User: The target is an anti-sigma factor antagonist from Kibdelosporangium.

Target sequence: MSTDAFNQIIAVTTSRVGEVAVVHVVGDVDMSSVAPFASAVRRELDTCPTGLVMDLLDVGFCGSAGLNVLVQARNHAESTRTGVRLVATRPSVLRPLEIMGLTELFPVHQSVNAAVSACMTSTMTSTTQTVH

Starting minibinder sequence: SDDEKDQLIIEIKSFIKLIKLVNKDFAKELEDIVENNDFSPDNIRDVLEKLRDALDKFIKKEKDEIIKRDAVDLFVPIQQVLKQL

This is the structural model for those sequences.
């Protein structure tokens, strides 16, 4: 029996594409692992980015602890007019979102590039609308 | 350990809020336990014992594996805190 029988700590990394913040999460999001995810999301939102992309492609399970981070992120982002988007393809993430009735609250994309592009397209549409 | 209890309380409240969206009767049961008591040092053991018992009963009956796993995620740390009290 190996020591990796303990719950693995999730890996959370952040990056920026222009003024869009990206939070990438790897692992299961539960009570024992949620703190670094919540902290990263809060830190990025405190900078008032144009968009926040929460990348859950490598998340194996997202329980109520993780879903709470998503809801709090949306509430925080609303006060700063930050666009919030999710990236998820796994049923183990999409199904909890659906069961908890949260799929209507977030635009969900299948790739980080799509989510970031949507944030930037919305910004460009707002600032570059011209009559030809 | 006080930090552990504070975090657990936050997660209990978060779970209740989310479970209300899918199981209003169970959410009401948990809300009644929390609202009729507080998490003060004098009451925390009684509240956690009631929550543990309610979660145990729910877990044994719940057929949706995703909902069950989320309930177990709360049940286990409640048990652990109770052992320390």
């Amino acid at each position: 029996m190996s020591t990796d029988a303990f719950n693995q700590i999730i890996a959370v990394t952040t990056s920026r594409v222009g003024e869009v913040a990206v939070v990438h999460v790897v692992g299961d999001v539960d009570m024992s692992s949620v703190a670094p995810f919540a902290s990263a999301v809060r830190r990025e939102l405190d900078t008032c980015p144009t968009g926040l992309v929460m990348d859950l492609l490598d998340v194996g399970f997202c329980g109520s602890a993780g879903l709470n981070v998503l809801v709090q992120a949306r509430n925080h982002a609303e006060s700063t007019r930050t666009g919030v988007r999710l990236v998820a393809t796994r049923p183990s993430v999409l199904r909890p979102l659906e069961i908890m009735g949260l799929t209507e609250l977030f635009p969900v994309h299948q790739s980080v590039n799509a989510a970031v592009s949507a944030c930037m397209t919305s910004t460009m549409t707002s600032t570059t609308q011209t009559v030809h | 350990s006080d930090d552990e209890k504070d975090q657990l309380i936050i997660e209990i409240k978060s779970f209740i809020k989310l479970i209300k969206l899918v199981n209003k009767d169970f959410a009401k049961e948990l809300e009644d336990i929390v609202e009729n008591n507080d998490f003060s040092p004098d009451n925390i053991r009684d509240v956690l014992e009631k929550l543990r018992d309610a979660l145990d009963k729910f877990i044994k009956k719940e057929k949706d594996e995703i909902i069950k796993r989320d309930a177990v995620d709360l049940f286990v740390p409640i048990q652990q805190v109770l052992k320390q009290l």

Reply: All structures and binding outcomes here are computed, with a model's score for the interface standing in for measurement.

User: The first step is D73V. What does it do?

Reply: The binder's Asp73, in helix 4, lies against the target's Asp30 and Met31. It hydrogen bonds to the Met31 backbone but sits close to the like charge of Asp30. The substitution is expected to reduce affinity, and the variant has no reliable placement on the target. Valine removes the repulsion, but its side chain cannot hydrogen bond, which may matter more. The starting design remains the reference.

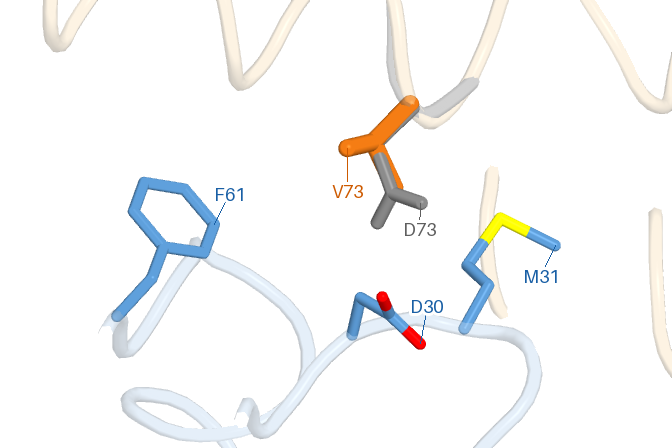
D73V laid onto the earlier pose near the target's Asp30, Met31 and Phe61, with the old side chain gray, the new one orange and target residues blue. Here and below, any dashes link polar atoms that lie close in one sampled model; the discussion ignores those that don't recur across predictions.

User: What about I66F together with D73E?

Reply: The binder's Ile66, also in helix 4, rests on the target's Arg95 and Pro96, while Asp73 holds the Met31 backbone. The pair is inferior by the score and is dropped. With the binding mode again uncertain, neither the bulkier ring nor the longer acid can be singled out.

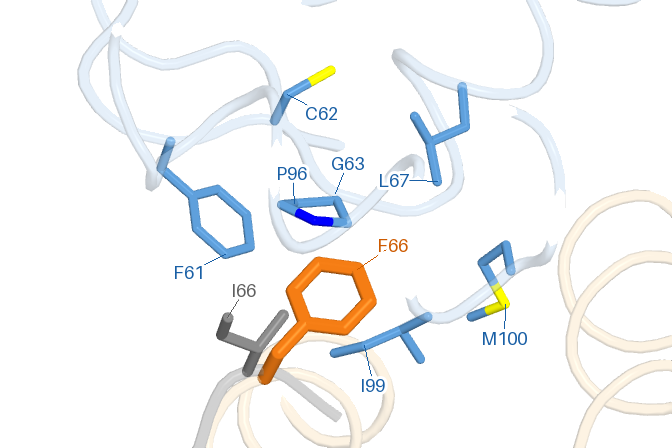
I66F with the target's Phe61, Gly63, Leu67, Pro96, Ile99 and Met100.

User: And R69N?

Reply: Arg69, on the binder's helix 4, forms a salt bridge with the target's Asp28 and leans on Phe61. Predicted affinity falls, and no dependable pose emerges. Asparagine is short and neutral, so it probably cannot replace the charge pairing. Arg69 stays.

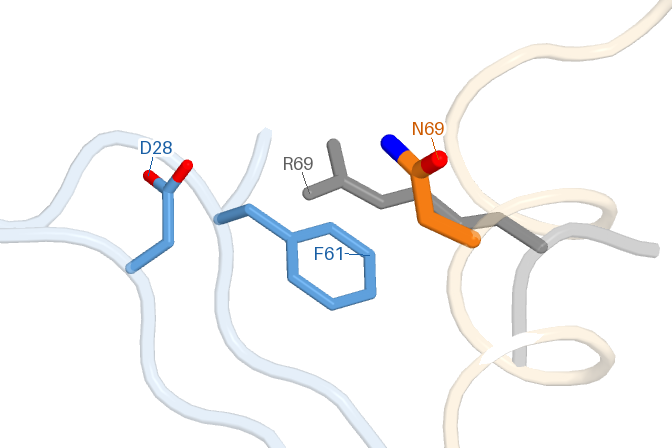
R69N beside the target's Asp28 and Phe61.

User: How do L18F and P77V fare together?

Reply: The binder's Leu18, in helix 1, contacts the target's Ser64, Leu67 and Met100, and Pro77, in helix 4, touches the target's Met31. This step is expected to enhance affinity greatly, and both substitutions enter the reference.

Phe18 keeps the leucine's partners and adds Ile99, while Val77 stays on Met31. The binder's Leu21 also reaches Ile99 and its Leu74 reaches Met31, although Ser14 loses a hydrogen bond to the target's Asn68. The ring may fill the hydrophobic patch better, and removing proline may steady the helix, but this step cannot divide the credit.

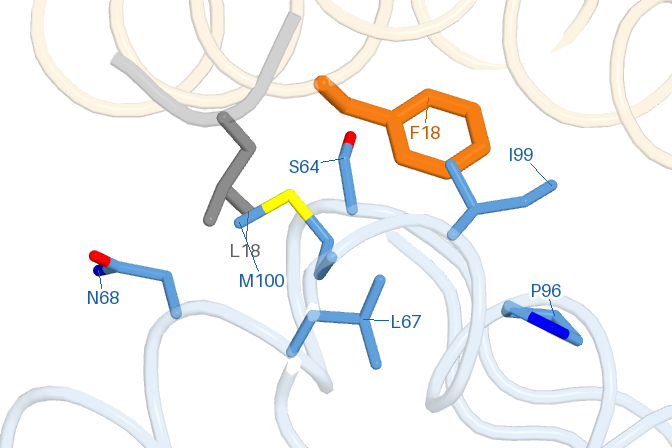
L18F among the target's Ser64, Leu67, Asn68, Pro96, Ile99 and Met100.

User: What happens with L21F?

Reply: Leu21, in the binder's helix 1, lies on the target's Ile99 and Met100. The variant is superior by the score and becomes the reference. Phe21 touches the same residues, so the contacts offer no clear explanation for the gain.

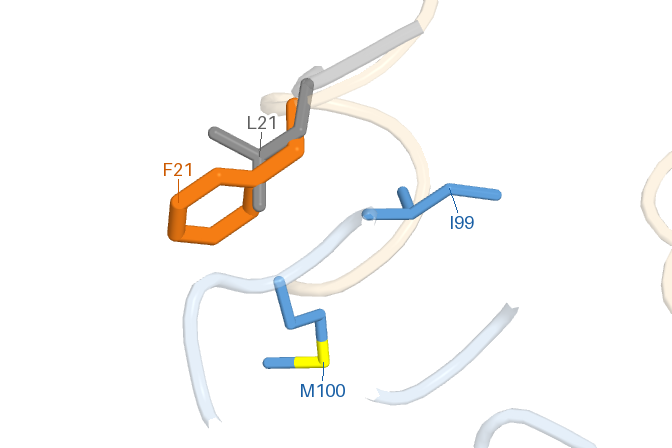
L21F next to the target's Ile99 and Met100.

User: What does R69N do on this reference?

Reply: Here the binder's Arg69 forms salt bridges with both Asp28 and Asp30 of the target and still meets Phe61. A large loss of affinity is predicted, so arginine is retained. Asn69 keeps only the Phe61 contact, which suggests that the positive charge is what suits this acidic loop.

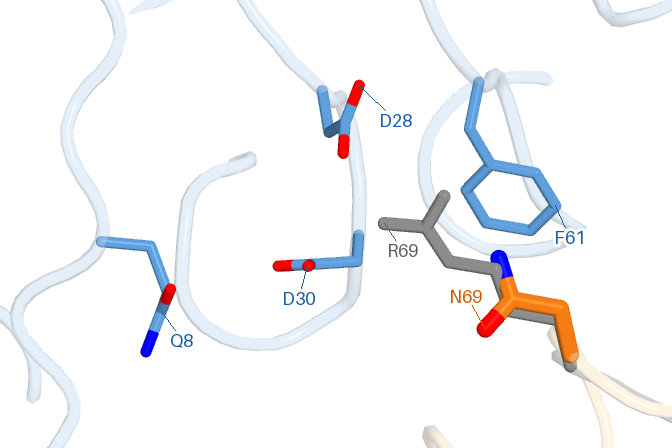
R69N with the target's Gln8, Asp28, Asp30 and Phe61.

User: Next is E11F.

Reply: The binder's Glu11, in helix 1, sits against the target's Met31. The substitution is expected to enhance affinity and is carried forward. Phe11 keeps Met31 and extends to Val34 and Ala65, while the binder's Ser14 picks up the target's Ser64. An aromatic ring likely suits these nonpolar side chains better than a carboxylate, which is costly to shield from water.

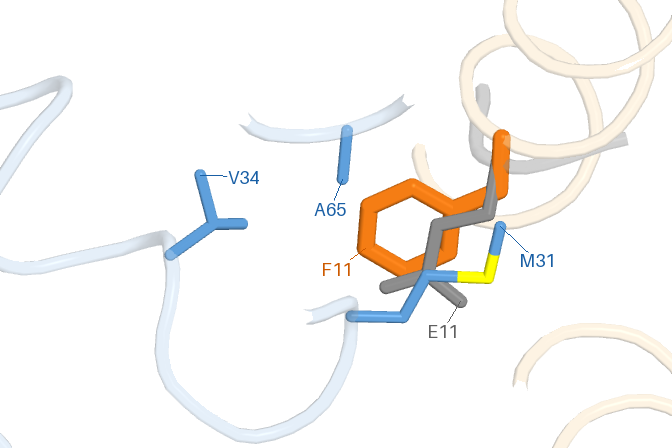
E11F with the target's Met31, Val34 and Ala65.

User: How does F21E compare?

Reply: The binder's Phe21 covers the target's Ile99 and Met100. Predicted affinity is essentially unchanged, and the reference keeps Phe21. Glu21 retains Ile99 but loses Met100, and the binder's Val22 gains contact with Ile99, perhaps compensating. Since an acid does about as well, the earlier gain over leucine cannot simply be put down to a need for hydrophobic bulk.

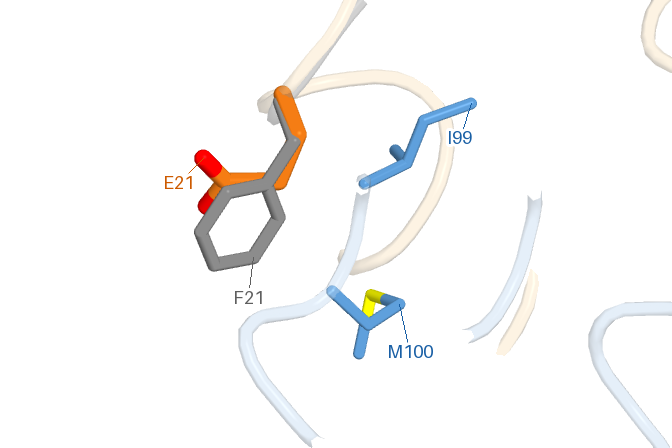
F21E beside the target's Ile99 and Met100.

User: What about L74T?

Reply: Leu74, in the binder's helix 4, nestles against the target's Met31. The variant is far inferior by the score and is set aside.

Thr74 still touches Met31, but the binder's Asp73 loses its hydrogen bond to that residue's backbone, and Arg69 loses its packing against the target's Asp28. In helix 1, Ser14 trades its Ser64 contact for a hydrogen bond to Asn68, and Val22 meets the target's Ile99. Threonine is smaller, more polar and less favorable in a helix, so it may unsettle how helix 4 sits.

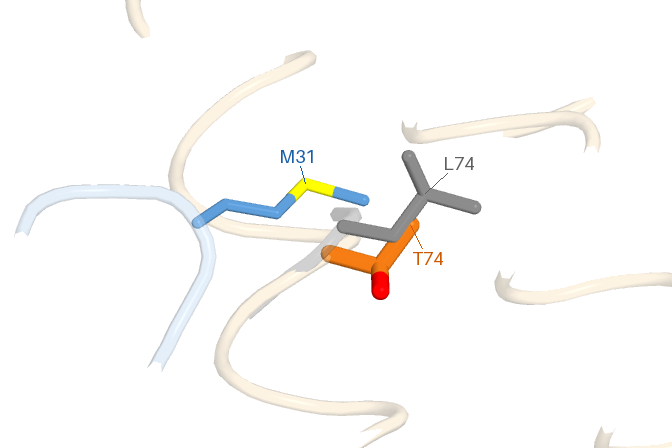
L74T next to the target's Met31.

User: And F18L, which restores the starting residue?

Reply: In the reference, the binder's Phe18 spans the target's Ser64, Leu67, Pro96, Ile99 and Met100. The reversal is expected to reduce affinity sharply, so Phe18 stays. Leu18 reaches only Ile99 and Met100. The binder's Val22 gains Ile99, but Phe11 loses the target's Val34 and Leu74 loses Met31. Leucine seems too small for the site. This isolates position 18 and supports a major role for it in the earlier paired gain.

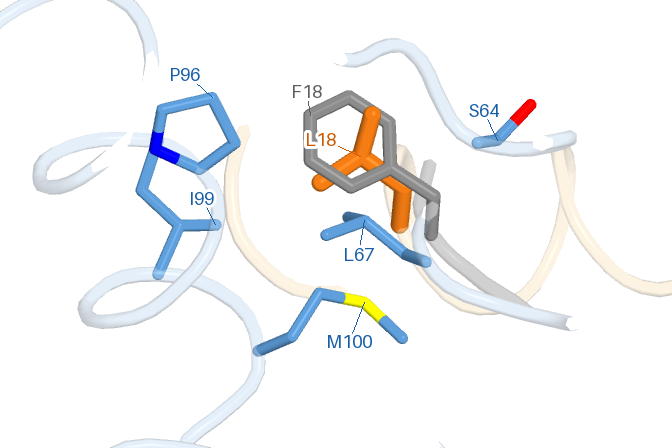
F18L among the target's Ser64, Leu67, Pro96, Ile99 and Met100.

User: What comes of F15L with V22A?

Reply: Both are in the binder's helix 1, where Phe15 only grazes the target's Ser64 and Val22 just brushes Ile99. The pair is much inferior by the score, with no trustworthy pose, and neither is kept. Such faint contacts do not explain the loss. Smaller side chains might weaken the binder's own packing, but either substitution could be responsible.

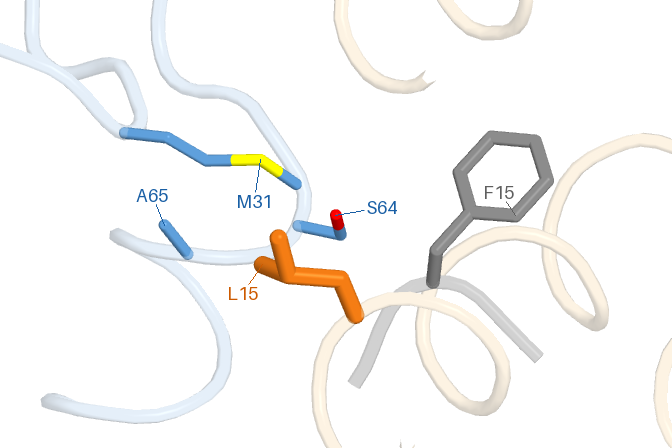
F15L laid onto the earlier pose near the target's Met31, Ser64 and Ala65.

User: What does D73N do?

Reply: The binder's Asp73 still hydrogen bonds to the target's Met31 backbone, close to the negative Asp30. The variant is about level by the score, so the reference stands. Asn73 preserves the hydrogen bond and the packing on both residues without the repulsion, but the binder's Arg69 loses its salt bridge to Asp30. These effects may cancel, and the charge at 73 appears dispensable.

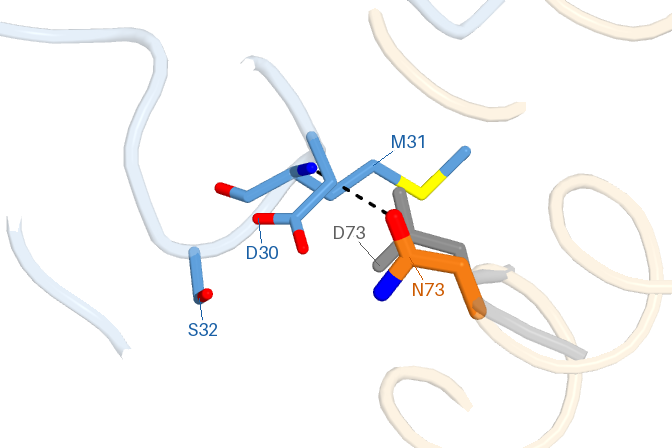
D73N with the target's Asp30, Met31 and Ser32.

User: And S14A?

Reply: Ser14, in the binder's helix 1, lies against the target's Ser64 and Asn68. Affinity is predicted to stay about the same, and serine remains. Ala14 keeps both contacts. The hydroxyl makes no hydrogen bond to the target in this reference, so removing it presumably costs little.

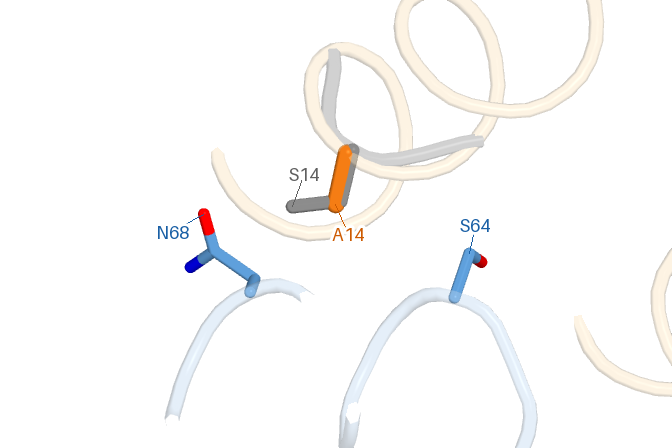
S14A beside the target's Ser64 and Asn68.

User: How does F18W fare?

Reply: The binder's Phe18 sits between the target's Ser64 and Leu67 on one side and Pro96, Ile99 and Met100 on the other. Tryptophan is expected to reduce affinity substantially and is not adopted. Despite its size, Trp18 loses Pro96 and Ile99, and the binder's Ser14 comes away from Ser64. With leucine also much poorer, the site appears to select for phenylalanine's size and shape.

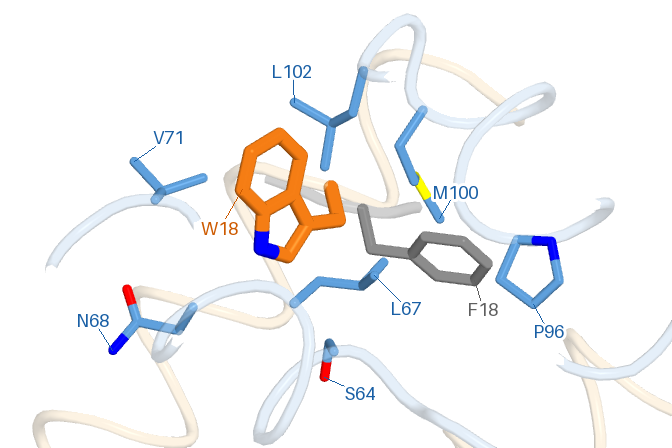
F18W among the target's Ser64, Leu67, Asn68, Val71, Pro96, Met100 and Leu102.

User: What about F15V alone?

Reply: The binder's Phe15 makes only glancing contact with the target's Ser64. By the score the variant is far inferior, so Phe15 is retained. Val15 is just as peripheral, but its neighbors shift: Phe11 exchanges the target's Val34 for Ser64, and Ser14 loses Ser64 and Asn68. Phe15 may therefore hold helix 1 in position, which would also fit the result for F15L with V22A.

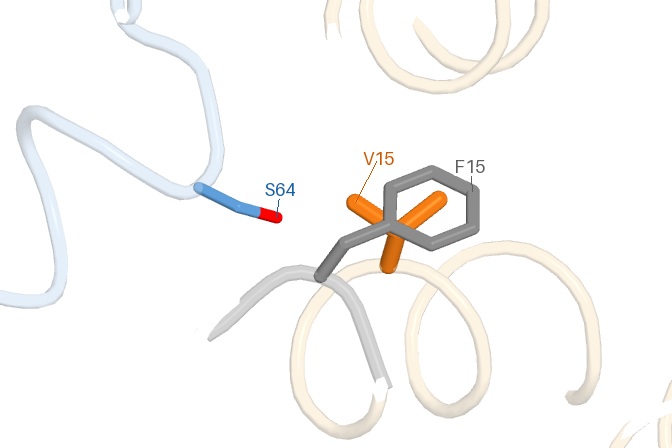
F15V near the target's Ser64.

User: What happens with D73H?

Reply: The binder's Asp73 rests on the target's Asp30 and Met31 and bonds to the latter's backbone. Lower affinity is predicted, and the reference is unchanged. His73 touches both residues but lacks the hydrogen bond, and the binder's Arg69 loses its packing on the target's Asp28. Taken with the valine, glutamate and asparagine variants, this suggests a preference for a short polar group that fits the backbone.

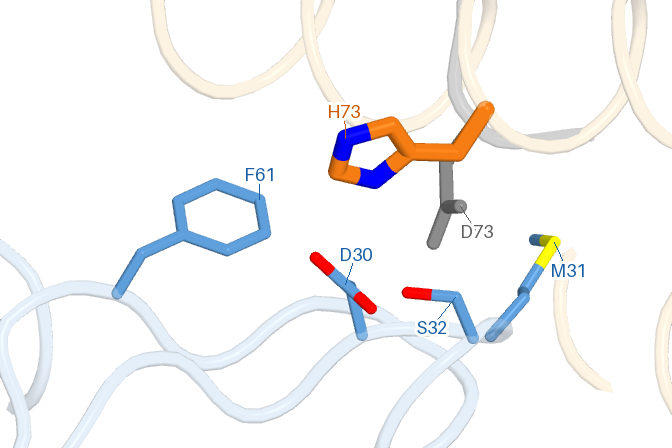
D73H with the target's Asp30, Met31, Ser32 and Phe61.

User: And D70A?

Reply: Asp70, in the binder's helix 4, sits against the target's Gly63 and Ser64, hydrogen bonding to both the backbone and the side chain of Ser64. The substitution is expected to reduce affinity greatly and leaves the pose unresolved, so Asp70 stays. Ser64 begins a target helix, where exposed backbone NH groups favor a carboxylate, and alanine probably removes that anchor.

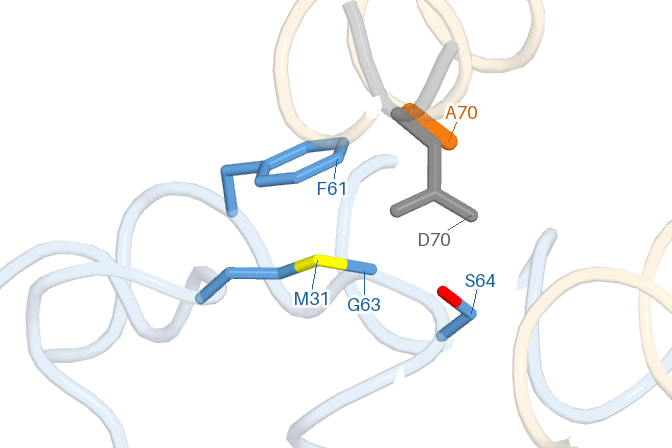
D70A with the target's Met31, Phe61, Gly63 and Ser64.

User: Which design is best overall?

Reply: The best carries E11F, L18F, L21F and P77V. It is far superior to the start by the score, and its interface is predicted with confidence.

Final sequence: SDDEKDQLIIFIKSFIKFIKFVNKDFAKELEDIVENNDFSPDNIRDVLEKLRDALDKFIKKEKDEIIKRDAVDLFVVIQQVLKQL

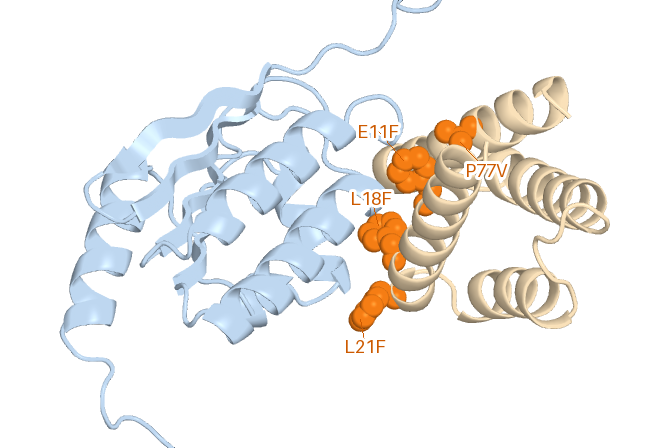
The final complex, with the target pale blue, the binder pale orange and side chains that differ from the start as orange spheres.

User: What does this target want from a binder?

Reply: The predictions favor aromatic packing from helix 1 and well-placed polar groups from helix 4. On helix 1, Phe18 fits the target's patch around Leu67, Pro96, Ile99 and Met100, and Phe11 covers Met31, Val34 and Ala65. Phe15 seems to support them indirectly. Position 14 accepts serine or alanine, and position 21 does about as well with glutamate as with phenylalanine.

On helix 4, they favor Asp70 bonding to the target's Ser64, Arg69 pairing with Asp28 and Asp30, aspartate or asparagine at 73 for the Met31 backbone, and Leu74 against Met31. The binder's Val77 also touches Met31, and its Asp64 and Ile66 meet the target's Arg95, but their separate contributions are untested.

The changes predicted to be worth avoiding are leucine or tryptophan at 18, valine at 15, threonine at 74, valine or histidine at 73, and removal of the charged side chains at 69 and 70.